Biochemist: Which surface of the target does this nanobody cover? The target is a DUF3224 domain-containing protein from Actinomycetes.

Target sequence: MTDDAPFIAPFEIIGWEQSSYGDEGERSELARVTVTKVFTGDIEGESAAELLMASNPVGAGYVASELFTGVIGGRAGSLVIQHGGLAEGDDGHSFGSIVPGSGTGALAGARGEAIYANNEEGHTLTLTLRFVDEG

Starting nanobody: QVQLQESGGGLVQAGGSLRLSCAASGSNLKIVLMGWYRQAPGKQRELVAAITKRRRTKYANSVKGRFTISRDNAANTVYLQMNSLKPEDTAVYYCNVIIYKSRTIDIPYWGQGTQVTVSS

Predicted complex (target, then binder):
Amino acid sequence: MTDDAPFIAPFEIIGWEQSSYGDEGERSELARVTVTKVFTGDIEGESAAELLMASNPVGAGYVASELFTGVIGGRAGSLVIQHGGLAEGDDGHSFGSIVPGSGTGALAGARGEAIYANNEEGHTLTLTLRFVDEG
Amino acid sequence: QVQLQESGGGLVQAGGSLRLSCAASGSNLKIVLMGWYRQAPGKQRELVAAITKRRRTKYANSVKGRFTISRDNAANTVYLQMNSLKPEDTAVYYCNVIIYKSRTIDIPYWGQGTQVTVSS
């Protein structure tokens, strides 16, 4: 077992392409969204995420499947992160993990947890990365 | 709540210009992305242009070189300068803002739309 230090990197949302999939009059607005992102720092690259979102006057939630391509801690490759979040007022919860076996190139064997978060300075990804031998 | 006030649409001859603006108002606005979308009759809504808080831009291929998006971060206002307009640009144009809602959720807000009609 090795100690895993998190990578923390800012990103910007550079694209938001949305369509509705819910019926008019539903309690929650339902949307399918493609989000594109640019990462700078120790995670450097671009990603595209497919989201399913729900929102209503009380709260909101999403699930996402995201393909990242770039360099993480000097390791070039790609990987898939599946993540989501829920919010009610100012309270919120999020979760995310690297899809096992999705790493390519120098990211082959990557595993870990991913937390997407917002703060006053913008969006960040915190990625706890470890590697396994896939054979 | 978030309110979006769009202006600048109308009827124009081909080759002409229009400037759209959209001001966002409300309490505690944390706007991460502003943009313009359009929807022509019988078509799906499509991205026209988007601009980040740090002024990175994205344009649809059909408008590159003719349209320019800009934003005034202090006024929470986004602009779309539309030059060399073509009849194919005829559509309802929607302002879009993406707002940080919580630590984990961004929420889109949409304007009511403004009609742009380009006559040949």

Structural biologist: It covers mostly beta strands. The nanobody's CDR1 and CDR2 loops lie along target residues Glu12 to Glu17, while CDR3 reaches the target's Trp16, Asn118 and a patch around Ala60. Numbering is sequential along each chain, with no antibody scheme. All the structures and binding outcomes here are computed, and none has been measured.

Biochemist: What does Ile98Thr + Tyr100Thr do in CDR3?

Structural biologist: Computed binding stays about the same. Thr98 rests on the target's Trp16 as isoleucine does, and Thr100 takes over the tyrosine's contact with target Asn118. The smaller side chains preserve both contacts, and the starting sequence remains the working design.

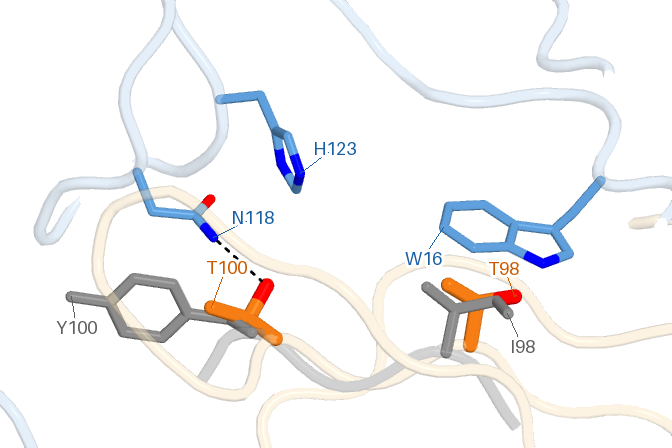
Ile98Thr + Tyr100Thr near target Trp16, Asn118 and His123, with old side chains gray, new ones orange and target residues blue. The close-ups each come from a single predicted structure, whose polar contacts are dashed; some don't hold up in repeat predictions, and the text doesn't count them.

Biochemist: And Asp106Asn, further along that loop?

Structural biologist: Predicted binding is essentially unchanged. Aspartate packs against target Trp16 and His123 and hydrogen-bonds to Asn118 and His123. Neutral asparagine keeps only the Trp16 and Asn118 contacts, so the charge and the link to His123 seem dispensable. The mutation is not kept.

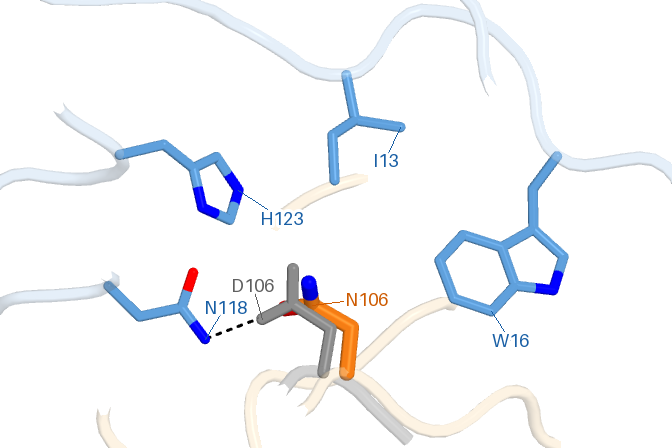
Asp106Asn with target Ile13, Trp16, Asn118 and His123.

Biochemist: What about Ser102Thr, also in CDR3?

Structural biologist: It makes no real difference to computed binding, so serine stays. Either residue hydrogen-bonds to target Asn118 through its own backbone, which an extra side-chain methyl need not disturb.

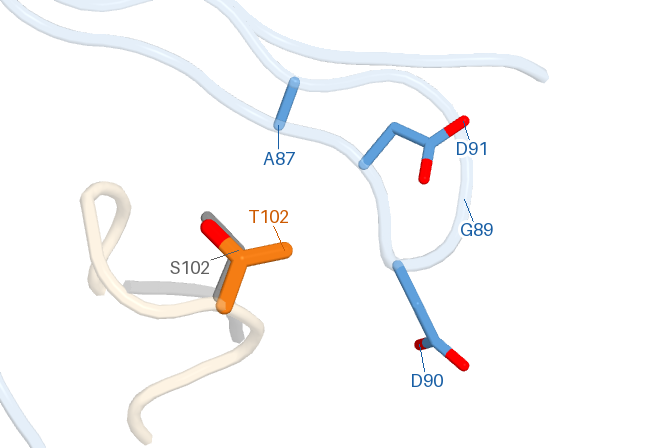
Ser102Thr beside target Ala87, Gly89, Asp90 and Asp91.

Biochemist: How does Lys58Asn + Ser102Arg compare?

Structural biologist: The prediction is about level, and neither mutation is kept. In CDR2, Lys58's salt bridge to target Glu17 gives way to a glancing contact with Ile14. Arg102 loses the serine's backbone bond and only grazes target Asp90 and Asn118. Neither lost interaction appears essential.

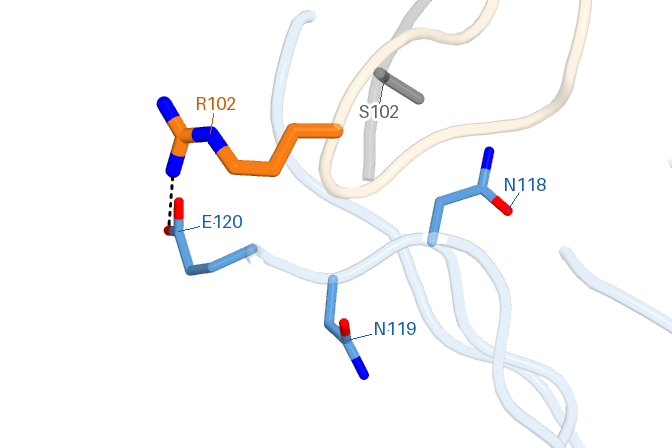
Ser102Arg near target Asn118, Asn119 and Glu120, with the old binder laid onto the new pose.

Biochemist: What happens with Tyr100Arg + Arg103Ser in CDR3?

Structural biologist: Computed binding goes up, and this becomes the working design. Arg100 lies against target Asn118, as tyrosine does, and adds a hydrogen bond to its backbone. Ser103 preserves the backbone-to-backbone bond with Asn118, although the binder's Ser102 loses its own bond there. Arginine's long reach and hydrogen-bond donors may explain the gain, but the two mutations cannot be separated.

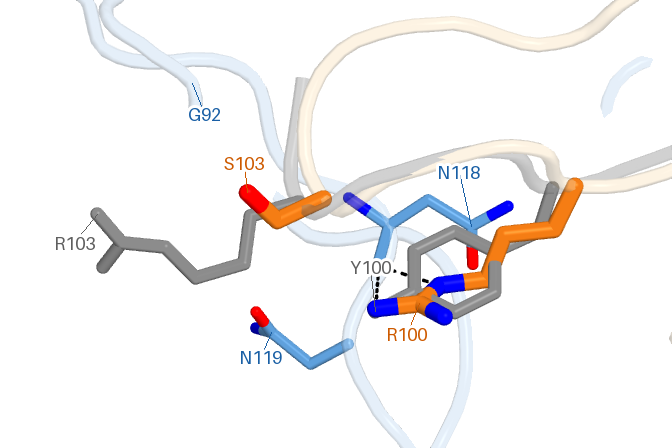
Tyr100Arg + Arg103Ser with target Gly92, Asn118 and Asn119.

Biochemist: And Ile98Gly on that background?

Structural biologist: That is a predicted loss. Isoleucine sits against target Trp16, whereas glycine has no side chain and makes no lasting contact. Uncovering part of the indole ring probably costs more than is recovered elsewhere, including a new bond from the binder's Arg45 to the backbone of target Gln18.

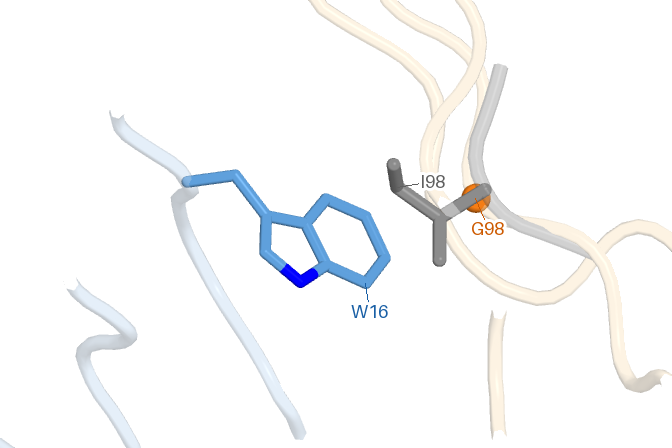
Ile98Gly beside target Trp16.

Biochemist: What does Leu33His do in CDR1?

Structural biologist: It is predicted to weaken binding. Leucine lies across target Ile13, Ile14 and Gly15. Histidine adds a hydrogen bond to the Ile13 backbone but leaves Gly15, and the binder's Val32 and Lys58 lose contacts with target Ile13 and Thr36, respectively. This nonpolar stretch seems to suit an aliphatic side chain better than a polar ring.

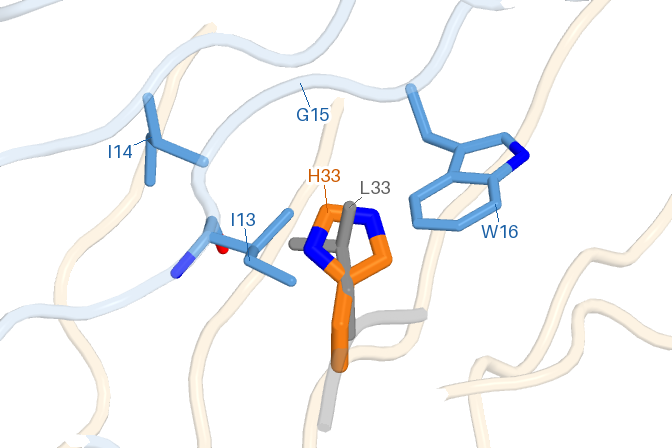
Leu33His against target Ile13, Ile14, Gly15 and Trp16.

Biochemist: How about Ser102Tyr?

Structural biologist: Computed binding goes down. Serine only brushes the target, while tyrosine settles against its Ala60, Ala87 and Gly89. However, the binder's Arg100 shifts its bond from the backbone of target Asn118 to that of Asn119, and Lys58 loses its bond to target Thr36. Accommodating the ring may disturb the rest of the interface.

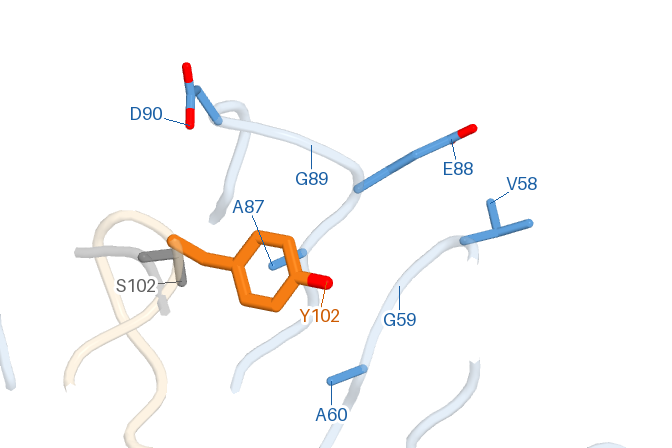
Ser102Tyr among target residues including Ala60, Ala87 and Gly89.

Biochemist: What comes of Ile98Val + Asp106Ser?

Structural biologist: A large predicted loss. Both shorter residues still touch target Trp16, but Ser106 lacks the aspartate's hydrogen bonds to target Asn118 and His123. Trimming two side chains around one tryptophan while removing those bonds may be too much, though neither mutation can be blamed alone.

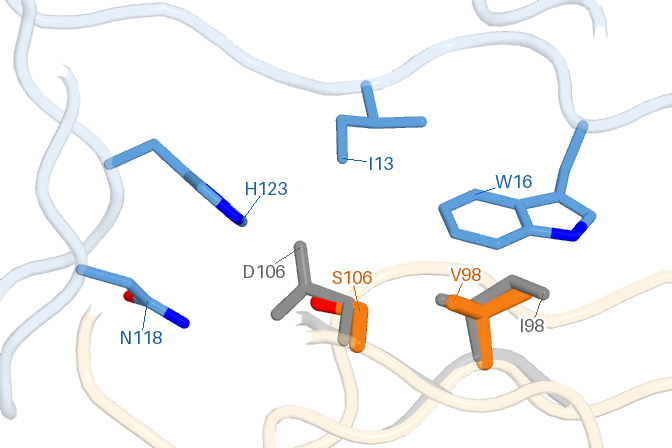
Ile98Val + Asp106Ser with target Ile13, Trp16, Asn118 and His123.

Biochemist: And Lys58His + Ile105Trp?

Structural biologist: Computed binding falls sharply. In the working design, Lys58 contacts target Ile14 and Thr36, and Ile105 in CDR3 fits against target Ala60, Gly61, Tyr62 and Ala87. The variant cannot be placed reliably on the target, so its contacts offer no explanation. Tryptophan may be too bulky, but that is a guess.

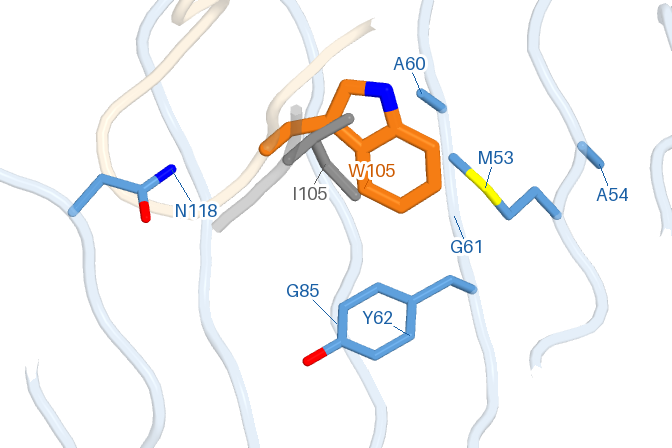
Ile105Trp near target Met53, Ala60, Gly61 and Tyr62.

Biochemist: What does Thr104Val do in CDR3?

Structural biologist: It is predicted to strengthen binding and joins the working design. Threonine touches target Gly85, His93 and Ser94, while valine touches Gly92 instead. Replacing a hydroxyl with a methyl keeps the branched shape and may make the residue easier to bury. The contacts alone do not explain the gain.

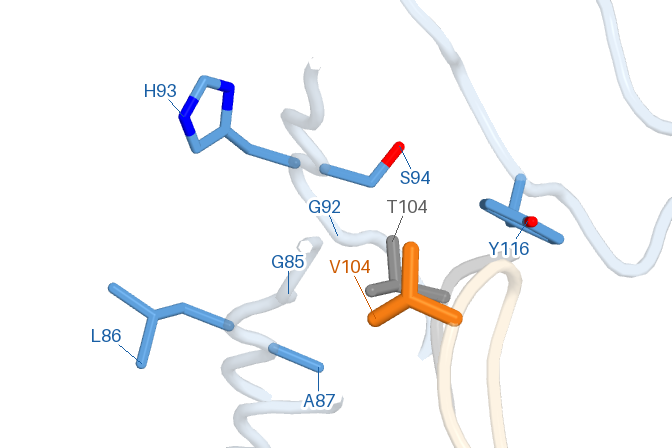
Thr104Val among target residues including Gly85, Gly92, His93 and Ser94.

Biochemist: And next door, Ser103Tyr?

Structural biologist: Predicted binding drops. The backbone bond to target Asn118 survives and the ring adds contact with Ala117, while the binder's Val104 moves from target Gly92 to Gly85. The larger side chain may nudge the loop into a less favorable position.

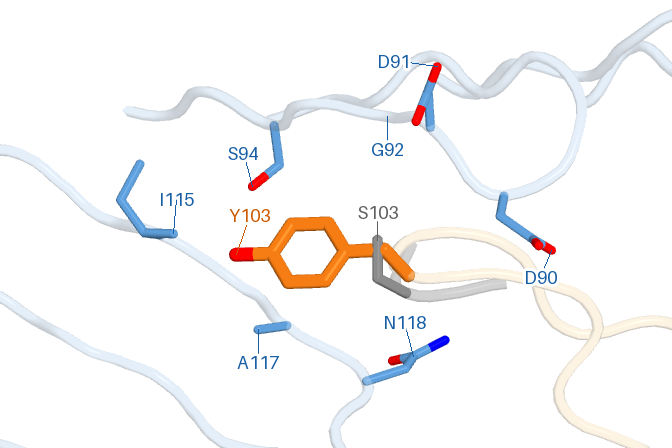
Ser103Tyr near target Gly92, Ala117 and Asn118.

Biochemist: What about the combination Ile98Thr + Ser103Tyr?

Structural biologist: Here the predicted loss is large. Thr98 still meets target Trp16, and Tyr103 keeps its backbone bond while lying against target Gly92, His93 and Ala117. The binder's Val32 loses touch with target Ile13. Since Ser103Tyr alone costs less, the more polar threonine seems to add a penalty here, despite being tolerated alongside Tyr100Thr.

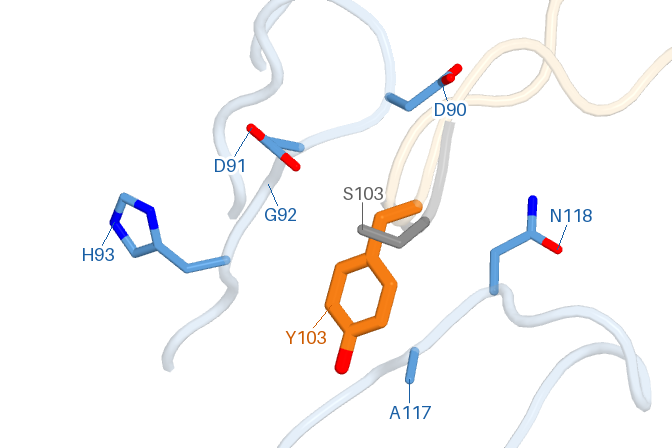
Ser103Tyr with target Gly92, His93, Ala117 and Asn118.

Biochemist: How does Lys30Val + Ile105Arg fare?

Structural biologist: It gives a predicted gain, and both mutations are carried forward. In CDR1, Lys30's salt bridge to target Glu120 disappears, and valine makes no persistent contact. Arg105 keeps the isoleucine's contact with target Ala60, leaves Gly61 and Tyr62, and reaches Met53 and Ser55, with a hydrogen bond to Ser55 and a salt bridge to Glu29. Arginine plausibly suits this spot because its hydrocarbon stem can pack while its charged tip finds polar partners.

Elsewhere, the binder's Tyr37 and Lys53 gain hydrogen bonds to target Glu17 and Glu12, while Ser103 and Asp106 lose theirs to target Asn118 and His123, respectively. The credit belongs to the pair of mutations.

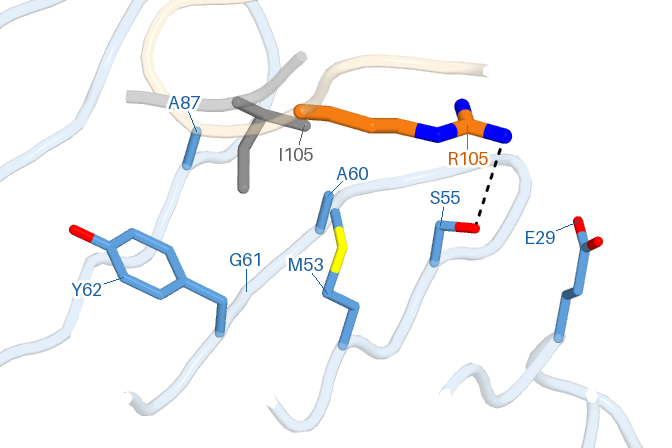
Ile105Arg with target Glu29, Met53, Ser55 and Ala60.

Biochemist: What happens with Lys101Tyr in CDR3?

Structural biologist: Computed binding goes down steeply. Neither residue has a stable contact with the target. The binder's Pro108 comes off target Trp16, and Ser103 regains a bond to target Asn118, which hardly accounts for so large a change. An effect on loop shape or charge is possible.

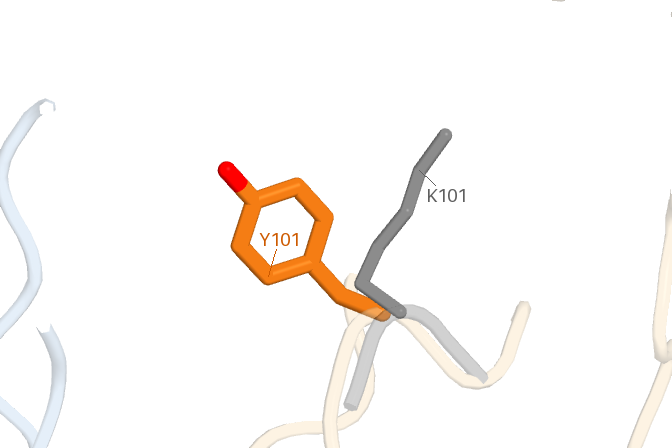
Lys101Tyr, with no target residue close enough to be drawn.

Biochemist: And Thr52Ser + Ser103Tyr?

Structural biologist: The pair is predicted to weaken binding greatly. In CDR2, Ser52 keeps the threonine's hydrogen bond to target Glu12 but, lacking the methyl, no longer reaches Ile14. Position 103 goes from skimming target Asn118 to making a backbone bond with it and pressing on Gly92 and His93. Meanwhile, the binder's Arg105 loses its salt bridge, and Lys53 and Lys58 lose contacts with target Glu12 and Ile14. Both loops seem disturbed, and either mutation could contribute.

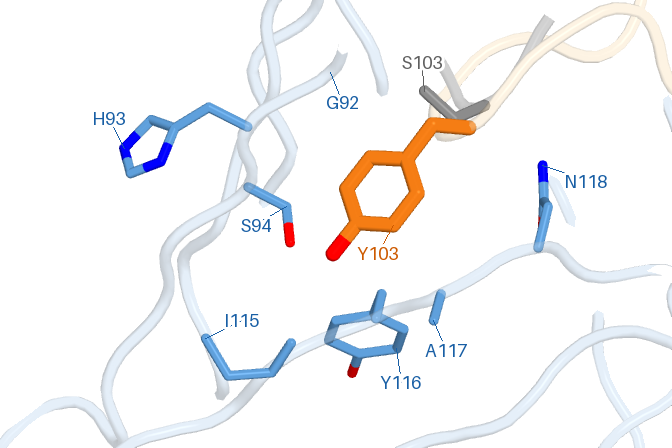
Ser103Tyr beside target Gly92, His93 and Asn118.

Biochemist: What does Ile98Pro + Ser102Gly do?

Structural biologist: It brings a large predicted loss. Ile98 normally covers target Trp16 and Ser102 lightly touches target Asn118, but the variant has no trustworthy bound arrangement to compare. Proline restricts the backbone and glycine loosens it, so CDR3 may lose its shape.

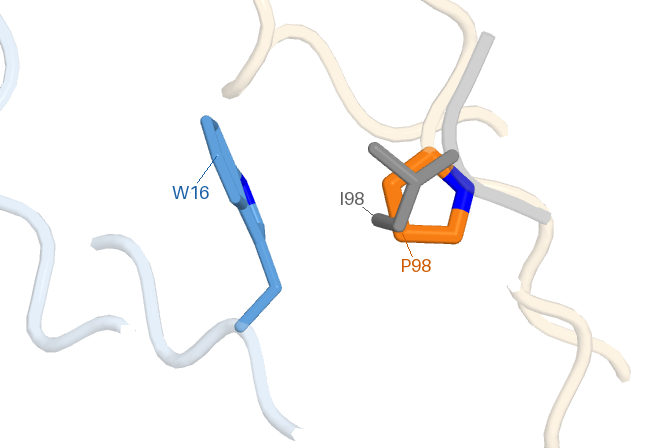
Ile98Pro beside target Trp16, with the variant laid onto the earlier design's pose.

Biochemist: How about Asp106Leu?

Structural biologist: Computed binding rises, and the mutation is kept. Leucine gives up the aspartate's hydrogen bond to target Asn118 and stays against Trp16. The binder's Ser103 regains a backbone bond to Asn118, while Arg100 loses one to the backbone of target Asn119. A sizeable nonpolar side chain probably suits the indole better, which would fit asparagine changing little and small serine appearing in a losing pair.

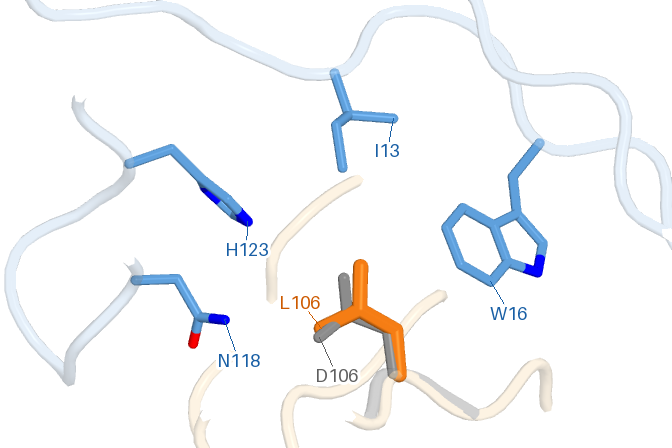
Asp106Leu with target Ile13, Trp16, Asn118 and His123.

Biochemist: Which design comes out best overall?

Structural biologist: The one carrying Lys30Val + Tyr100Arg + Arg103Ser + Thr104Val + Ile105Arg + Asp106Leu. Its predicted binding is far stronger than that of the starting nanobody, and its interface is modelled with confidence. In this complex, Val30 touches target Glu120, and Val104 occupies the target patch of Ala60, Tyr62, Gly85 and Ala87.

Its sequence: QVQLQESGGGLVQAGGSLRLSCAASGSNLVIVLMGWYRQAPGKQRELVAAITKRRRTKYANSVKGRFTISRDNAANTVYLQMNSLKPEDTAVYYCNVIIRKSSVRLIPYWGQGTQVTVSS

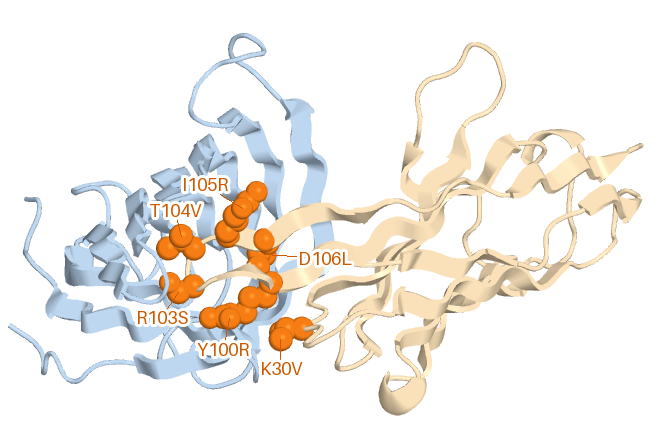
The whole final complex, with the target pale blue, the binder pale orange and side chains that differ from the start as orange spheres.

Biochemist: So what does this target want from a binder?

Structural biologist: The predictions favor nonpolar cover for the target's Trp16, supplied by Ile98, Leu106 and Pro108. They also favor aliphatic Leu33 over target Ile14 and Gly15, and a small hydrophobic residue at 104 by the Ala60 patch.

Around that packing, the best model places polar partners. Arg105 reaches target Glu29, while Arg100 and the backbone of a small residue at 103 hold target Asn118, although each arginine arrives with a second mutation. Thr52 and the neighboring CDR2 backbone bond to target Glu12, and framework Tyr37 bonds to target Glu17.

On the binder, the predictions argue against glycine at 98, histidine at 33 and tyrosine at 101, 102 or 103. Proline at 98, tryptophan at 105 and serine at 52 or 106 are suspect only from paired mutations. An added contact is no guarantee of a predicted gain, especially when it comes at the expense of existing ones.